The target was an LXG domain-containing protein from Loigolactobacillus rennini, or possibly one domain of it. The binding site lay on its helices, where hydrophobic side chains mingled with polar and charged ones. All the structures and binding outcomes that follow came from computation, and none was measured.

Target sequence: MTQIDLQRRYLQCVTFMITKLKMYVQGFRDYYQHYQALPTGKAADAERQALAVNFQRSLMNFKKLIHRFQALEVPVQYQQQHKLLVSLYQTYVTSLTTLAAALTDQKETASVEALQQRCQQSLVQIRTGLTTAYQLKQAF

Starting 68-residue minibinder: MKFSKELSEEDKKYVEELWEKAKKKYPKSPLFRLAKLEGFFEAVEDRLGERNIDAVAKAYEEAIKKYR

In silico complex, binder last:
């Protein structure tokens, strides 16, 4: 594969990863919103648990996606940007992992809301990184 | 560089068939929304994958719009 072909292929993979990222971001937001909309008390415990299980399953799949992105062949001129982007994705995974545990443990509403805010803050960092390092503006 | 192209009419038809299959496979529920998308995207990648990465990206964008 030529250097021009590698660069073209790599940037296509970055764009494709962004499309998949948008899907997961919306999915995690959907799980969180439905979880928080459930009535308090034991009547909704089964639904809360099912949402937390699905959140964990989707997080596992998202981690696999990030591992595949990390393993891409990276053109020399993008190696630093790629490392930064992977680290930003991993920071988001860490925040999601903490939120997923809190949902599983049925932590207080205020604690869960604070953890969701951390997830949103890590997404802002990803958006900034895509804009500054790849000139790819995103609206997530 | 180009990130997407318009799908051929044949590819559009096949993507719509895959979407209908995904809708039938899962109950209408927030518990299954992401699973539908994950399954749909896997099937689209199997059909269109290396042949037309721009068409795959466009199919993903269209599917995400349908779930908003």
């Amino acid at each position: 594969m030529t250097q021009i072909d590698l660069q073209r292929r790599y940037l296509q993979c970055v764009t494709f990863m962004i499309t998949k990222l948008k899907m997961y971001v919306q999915g995690f937001r959907d799980y969180y919103q439905h979880y928080q909309a459930l009535p308090t008390g034991k009547a909704a415990d089964a639904e809360r648990q099912a949402l937390a299980v699905n959140f964990q399953r989707s997080l596992m799949n998202f981690k696999k996606l990030i591992h595949r992105f990390q393993a891409l062949e990276v053109p020399v001129q993008y190696q630093q940007q790629h490392k930064l982007l992977v680290s930003l994705y991993q920071t988001y995974v860490t925040s999601l992992t903490t939120l997923a545990a809190a949902l599983t443990d049925q932590k207080e509403t205020a604690s869960v809301e604070a953890l969701q805010q951390r997830c949103q803050q890590s997404l802002v960092q990803i958006r900034t990184g895509l804009t500054t390092a790849y000139q790819l503006k995103q609206a997530f | 560089m180009k990130f997407s192209k318009e799908l051929s009419e044949e590819d559009k038809k096949y993507v719509e068939e895959l979407w209908e299959k995904a809708k039938k496979k899962y109950p209408k529920s927030p518990l299954f929304r992401l699973a539908k998308l994950e399954g749909f995207f896997e099937a689209v990648e199997d059909r269109l994958g290396e042949r037309n990465i721009d068409a795959v990206a466009k199919a993903y964008e269209e599917a995400i719009k349908k779930y908003r």

The binder's second helix set L34, L37 and F41 against target M23, while its E38 hydrogen-bonded to target Y24 and N61. Its third helix lay along target Q12, F16 and T19. At each step, a script made substitutions in the incumbent, the best binder so far.

## Step 1: binder positions 35 and 53

A35->E/I53->Y ranked worse, and the starting design stayed. Binder A35 had grazed target R57, and I53 had rested against target Q12. A tyrosine may have been too bulky there, but the variant could not be placed reliably, so the cause remained uncertain.

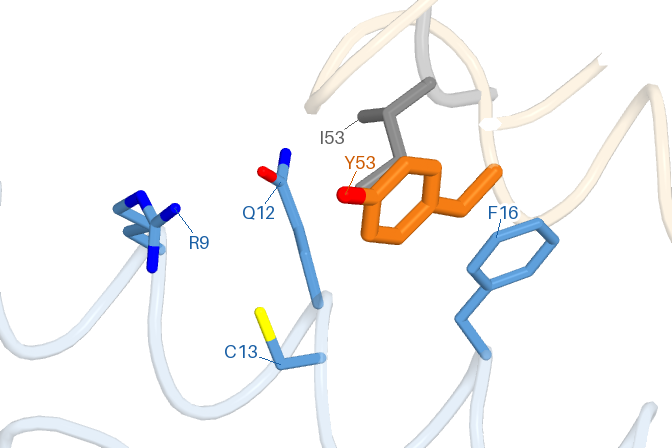
I53->Y near target R9, Q12, C13 and F16, with the old side chain gray, the new one orange and target residues blue. Only one of the repeated predictions is pictured each time, with dashes for its possible hydrogen bonds; some don't hold up in repeat predictions, and the text doesn't count them.

## Step 2: binder positions 45 and 57

E45->S/A57->L was predicted to bind far more weakly and was dropped. Binder E45 had touched target F16 and formed a salt bridge with K20, which a short, neutral serine could not do. Leucine also added bulk near target F16 and T19. With the pose uncertain, both explanations were tentative.

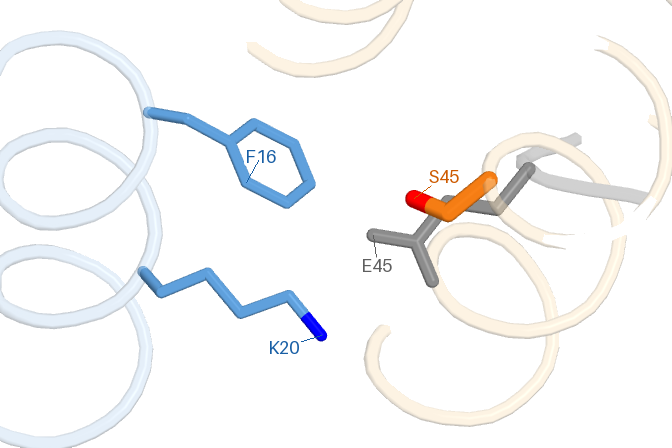
E45->S beside target F16 and K20.

## Step 3: binder positions 30 and 54

P30->M/D54->A ranked about the same, leaving the incumbent in place. Proline had touched target H34, and the longer methionine reached D30 and Y31 as well. Alanine gave up a faint contact with target Q12, and binder E45 slipped off target F16. Broader contact from the loop brought no net advantage.

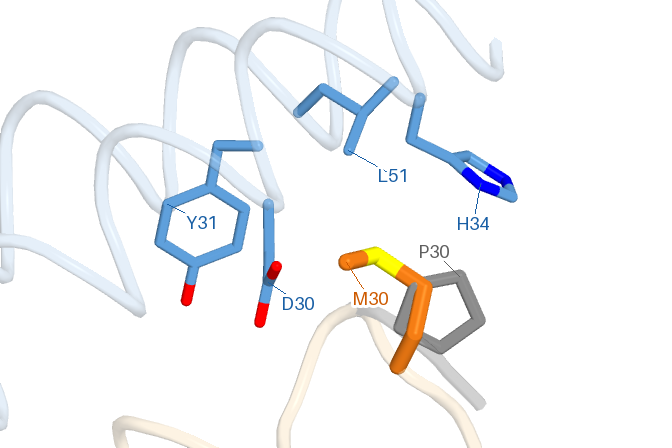
P30->M with target D30, Y31, H34 and L51.

## Step 4: binder positions 38, 45 and 53

With E38->T/E45->N/I53->P, the binder ranked far worse and was discarded. No dependable pose emerged. The glutamates had formed salt bridges with target R57 and K20, and both replacements were shorter and uncharged. Proline might also have disturbed the binder's third helix.

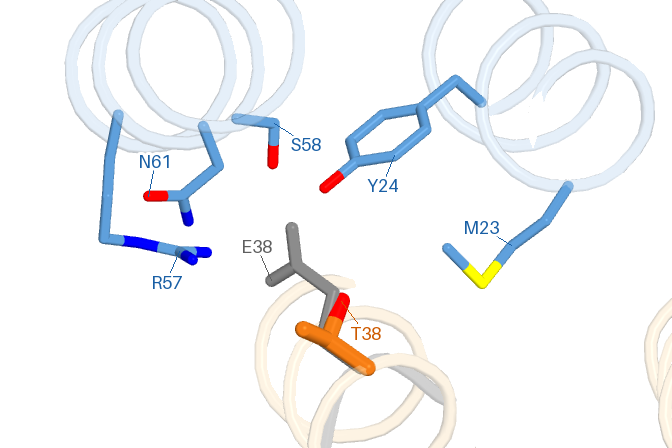
E38->T, laid onto the earlier design's pose, near target Y24, R57, S58 and N61.

## Step 5: binder positions 35 and 54

A35->V/D54->N was predicted to bind more tightly and became the incumbent. Where alanine had only brushed target R57, valine settled against target N54. Binder E38 gained a hydrogen bond to target S58, although binder I64 left target M23. The new asparagine, like the aspartate, merely skimmed target Q12. Valine filling a small gap was a plausible explanation, but it was never tested alone.

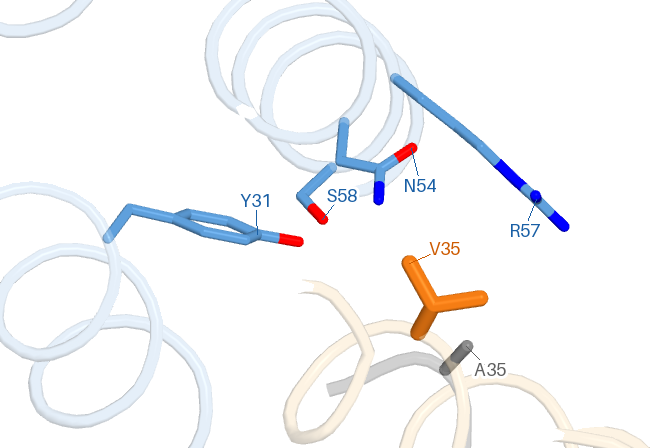
A35->V among target Y31, N54, R57 and S58.

## Step 6: binder positions 26 and 37

Y26->F/L37->A ranked worse and was not kept. Phenylalanine lost the tyrosine's light touch on target R57. Alanine still met target M23, but offered less hydrophobic surface to its sulfur-containing side chain. Binder E38 also lost its hydrogen bond to target S58, suggesting a looser seating of the helix.

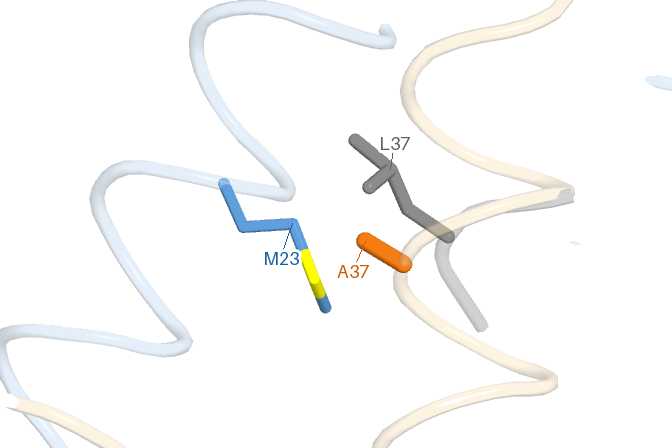
L37->A next to target M23.

## Step 7: binder positions 41 and 60

F41->S/Y60->I ranked far better, and both substitutions were carried forward. Serine kept the phenylalanine's contact with target M23 and added a hydrogen bond to K20. Tyrosine had leaned on target T19 and K20, whereas isoleucine lay against F16 and T19. Elsewhere, binder L31 reached target N54, I53 reached target C13, and E61 hydrogen-bonded to target T19.

Removing two aromatic rings may have let the helices sit closer while giving the target's lysine a polar partner. The credit belonged to the pair.

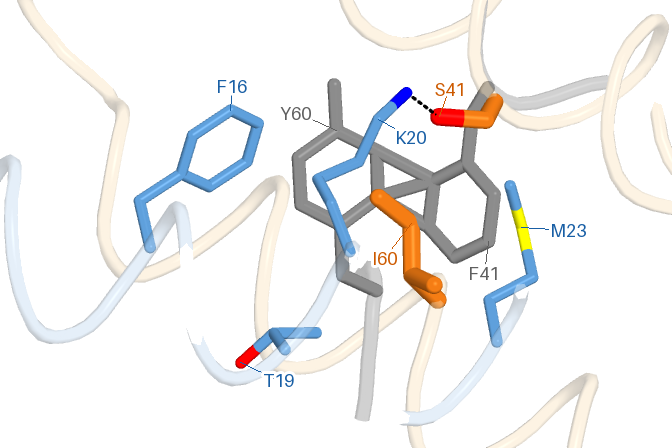
F41->S/Y60->I facing target F16, T19, K20 and M23.

## Step 8: binder positions 30, 31 and 45

P30->E/L31->F/E45->Q was predicted to bind far more weakly, so the incumbent stood. Binder L31 had nestled among target A50, L51 and N54, with a backbone hydrogen bond to the last, but phenylalanine retained only L51. Glutamine still touched target F16 but lacked the charge for a salt bridge with K20. Either loss could have mattered. Binder position 30 kept its contact with target H34.

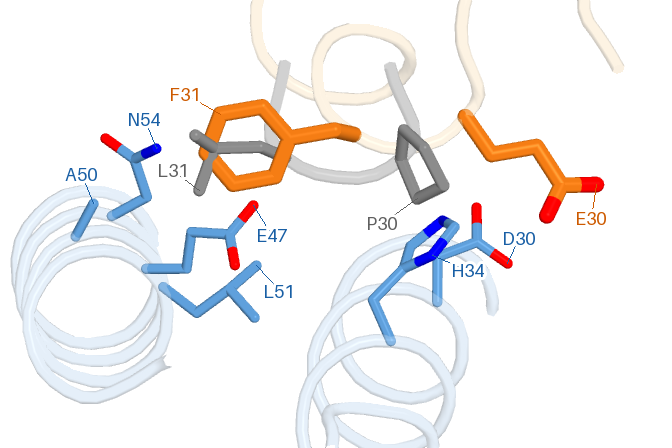
P30->E/L31->F near target H34, A50, L51 and N54.

## Step 9: binder positions 38 and 53

E38->K/I53->T ranked far worse and was set aside. Glutamate had accepted hydrogen bonds from target Y24, S58 and N61. Lysine, whose amine could only donate them, simply rested against N61. Isoleucine had covered target Q12, C13 and F16, while the smaller, more polar threonine held only F16. Both helices thus appeared to lose support.

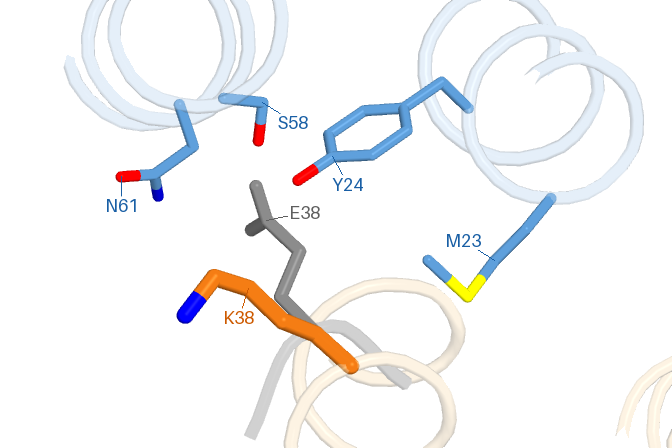
E38->K with target M23, Y24, S58 and N61.

## Step 10: binder positions 33, 38 and 50

The variant R33->Q/E38->A/E50->L ranked worse and went no further. Binder R33 lost its salt bridge with target D30, and E50 lost its own with target R9. Alanine could make none of E38's hydrogen bonds and only grazed target M23 and Y24. Each substitution removed polar pairing, so their separate costs were unclear.

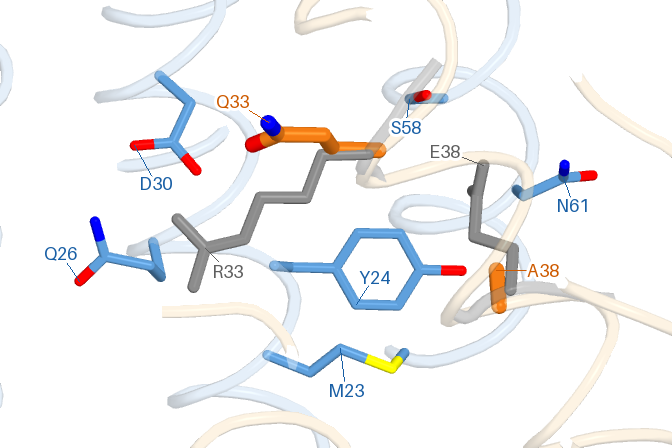
R33->Q/E38->A near target Y24, D30, S58 and N61.

## Step 11: binder positions 41 and 57

For S41->A/A57->L, predicted binding was far weaker, and the incumbent remained. Alanine stayed on target M23 but had no hydroxyl for K20. Leucine extended position 57's contact from target T19 to T15 and F16, yet binder I53 lost target C13 and L31 lost side-chain contact with target N54. The added bulk may have acted as a wedge, consistent with step 2.

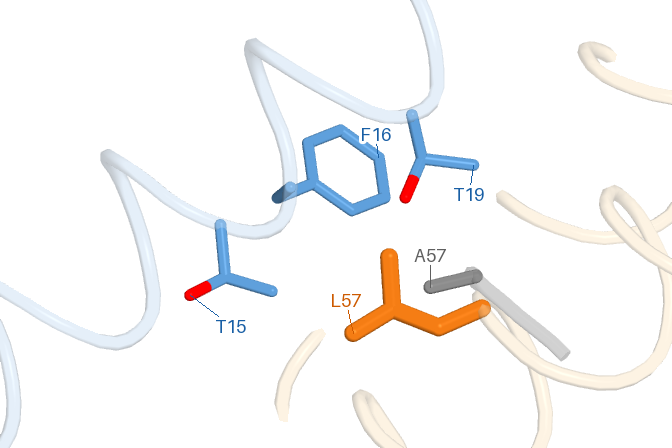
A57->L against target T15, F16 and T19.

## Step 12: binder positions 29, 32 and 41

S29->A/F32->A/S41->I ranked far worse and was rejected. The complex could not be modelled with confidence. Isoleucine could not reproduce serine's hydrogen bond to target K20. Binder S29 and F32 had hardly reached target E47 and N54, though they might have helped shape their loop.

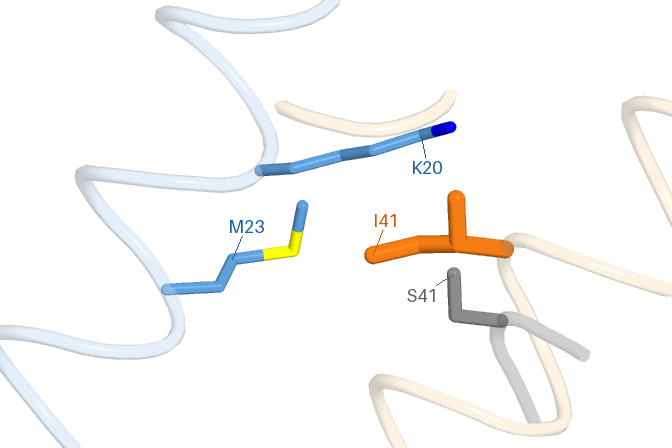
S41->I beside target K20 and M23.

## Step 13: binder positions 38, 45 and 57

E38->D/E45->A/A57->V was predicted to bind more weakly and was not adopted. The shorter aspartate kept a hydrogen bond to target Y24 but lost S58 and N61, pairing instead with K20. Alanine surrendered E45's salt bridge to that lysine, although binder E42 formed one. Valine added contact with target T15 while binder E61 lost its hydrogen bond to target T19. The rearranged contacts apparently fell short of the originals.

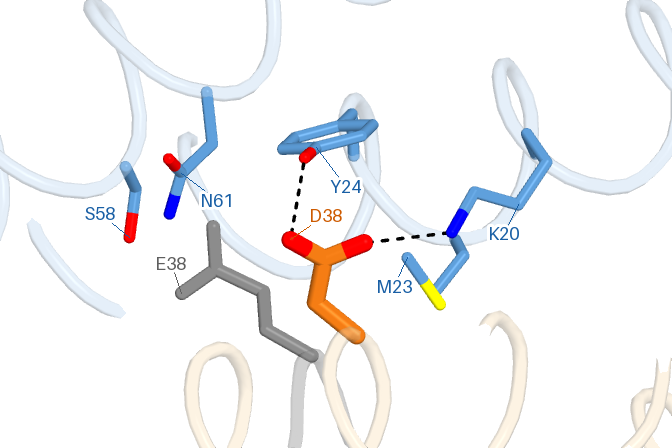
E38->D among target K20, Y24, S58 and N61.

## Step 14: binder positions 31, 37 and 54

L31->M/L37->A/N54->Y ranked worse, and the incumbent held. Methionine preserved much of leucine's role, including the backbone hydrogen bond to target N54. Alanine again offered target M23 a smaller partner. Tyrosine reached target Q12 and T15, but binder I53, V56 and I60 lost target C13, F16 and T19, respectively, perhaps because the ring displaced their helix.

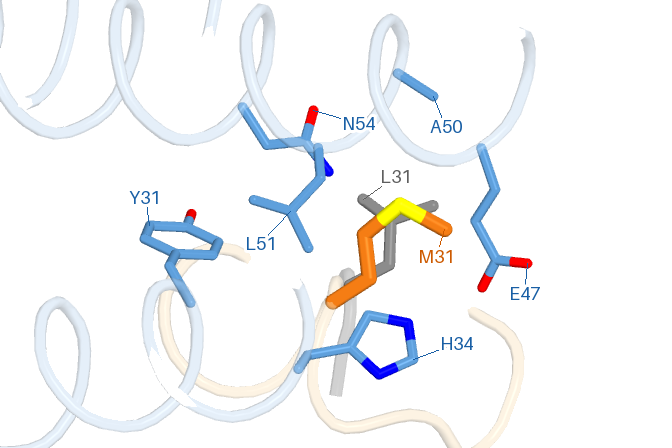
L31->M near target E47, A50, L51 and N54.

## Step 15: binder positions 22, 59 and 67

A22->L/A59->I/Y67->M was predicted to bind more tightly and took over as the incumbent. None of these positions consistently touched the target, before or after, so the contacts did not explain the gain. Better packing within the binder was one possibility.

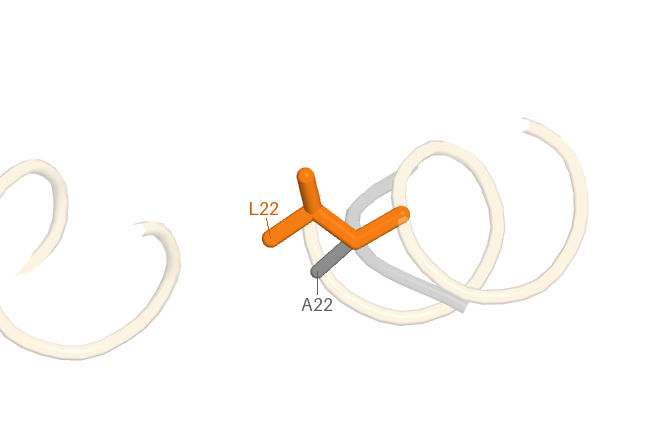
A22->L, with no target residue close enough to be drawn.

## Step 16: binder positions 41 and 60

S41->F/I60->M ranked far worse and was not retained. The restored phenylalanine touched target M23 but forfeited the hydrogen bond to K20. Methionine added target K20 to isoleucine's contacts with F16 and T19, while binder V35 and A57 lost target N54 and T19. As step 7 had suggested, this region seemed to suit compact side chains.

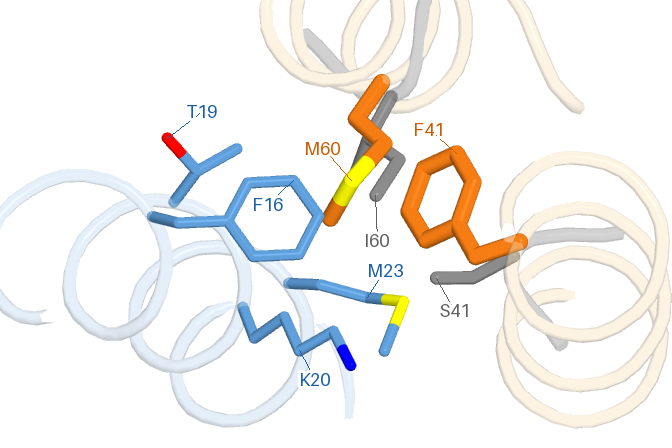
S41->F/I60->M facing target F16, T19, K20 and M23.

## What the target wanted

The best design came from step 15 and carried A22->L/A35->V/F41->S/D54->N/A59->I/Y60->I/Y67->M. It ranked far better than the start, with a confidently predicted interface.

Final sequence: MKFSKELSEEDKKYVEELWEKLKKKYPKSPLFRLVKLEGFSEAVEDRLGERNINAVAKIIEEAIKKMR

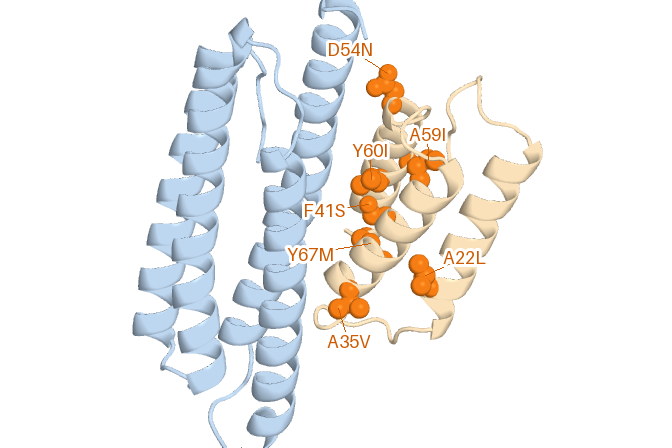
The final complex, with the target pale blue, the binder pale orange and side chains differing from the start as orange spheres.

Because substitutions came in groups, the lessons for single positions were inferences. The predictions favored aliphatic side chains across the helical face: binder L34, L37 and I64 around target M23, I53, V56 and I60 around target F16, and L31 and V35 beside target N54.

They also favored well-matched polar partners. Binder E38 had the reach and hydrogen-bond acceptors for target Y24, S58 and N61, while S41 and E45 together served target K20. Binder E50 and E61 added salt bridges to target R9 and K22.

The changes to avoid, by these predictions, were shortening or recharging binder E38, neutralizing E45, trimming L37, making S41 hydrophobic, and enlarging A57 or I60. Extra contact from a larger side chain often came with lost contacts elsewhere, and the modelled target preferred a compact fit that kept its polar groups paired.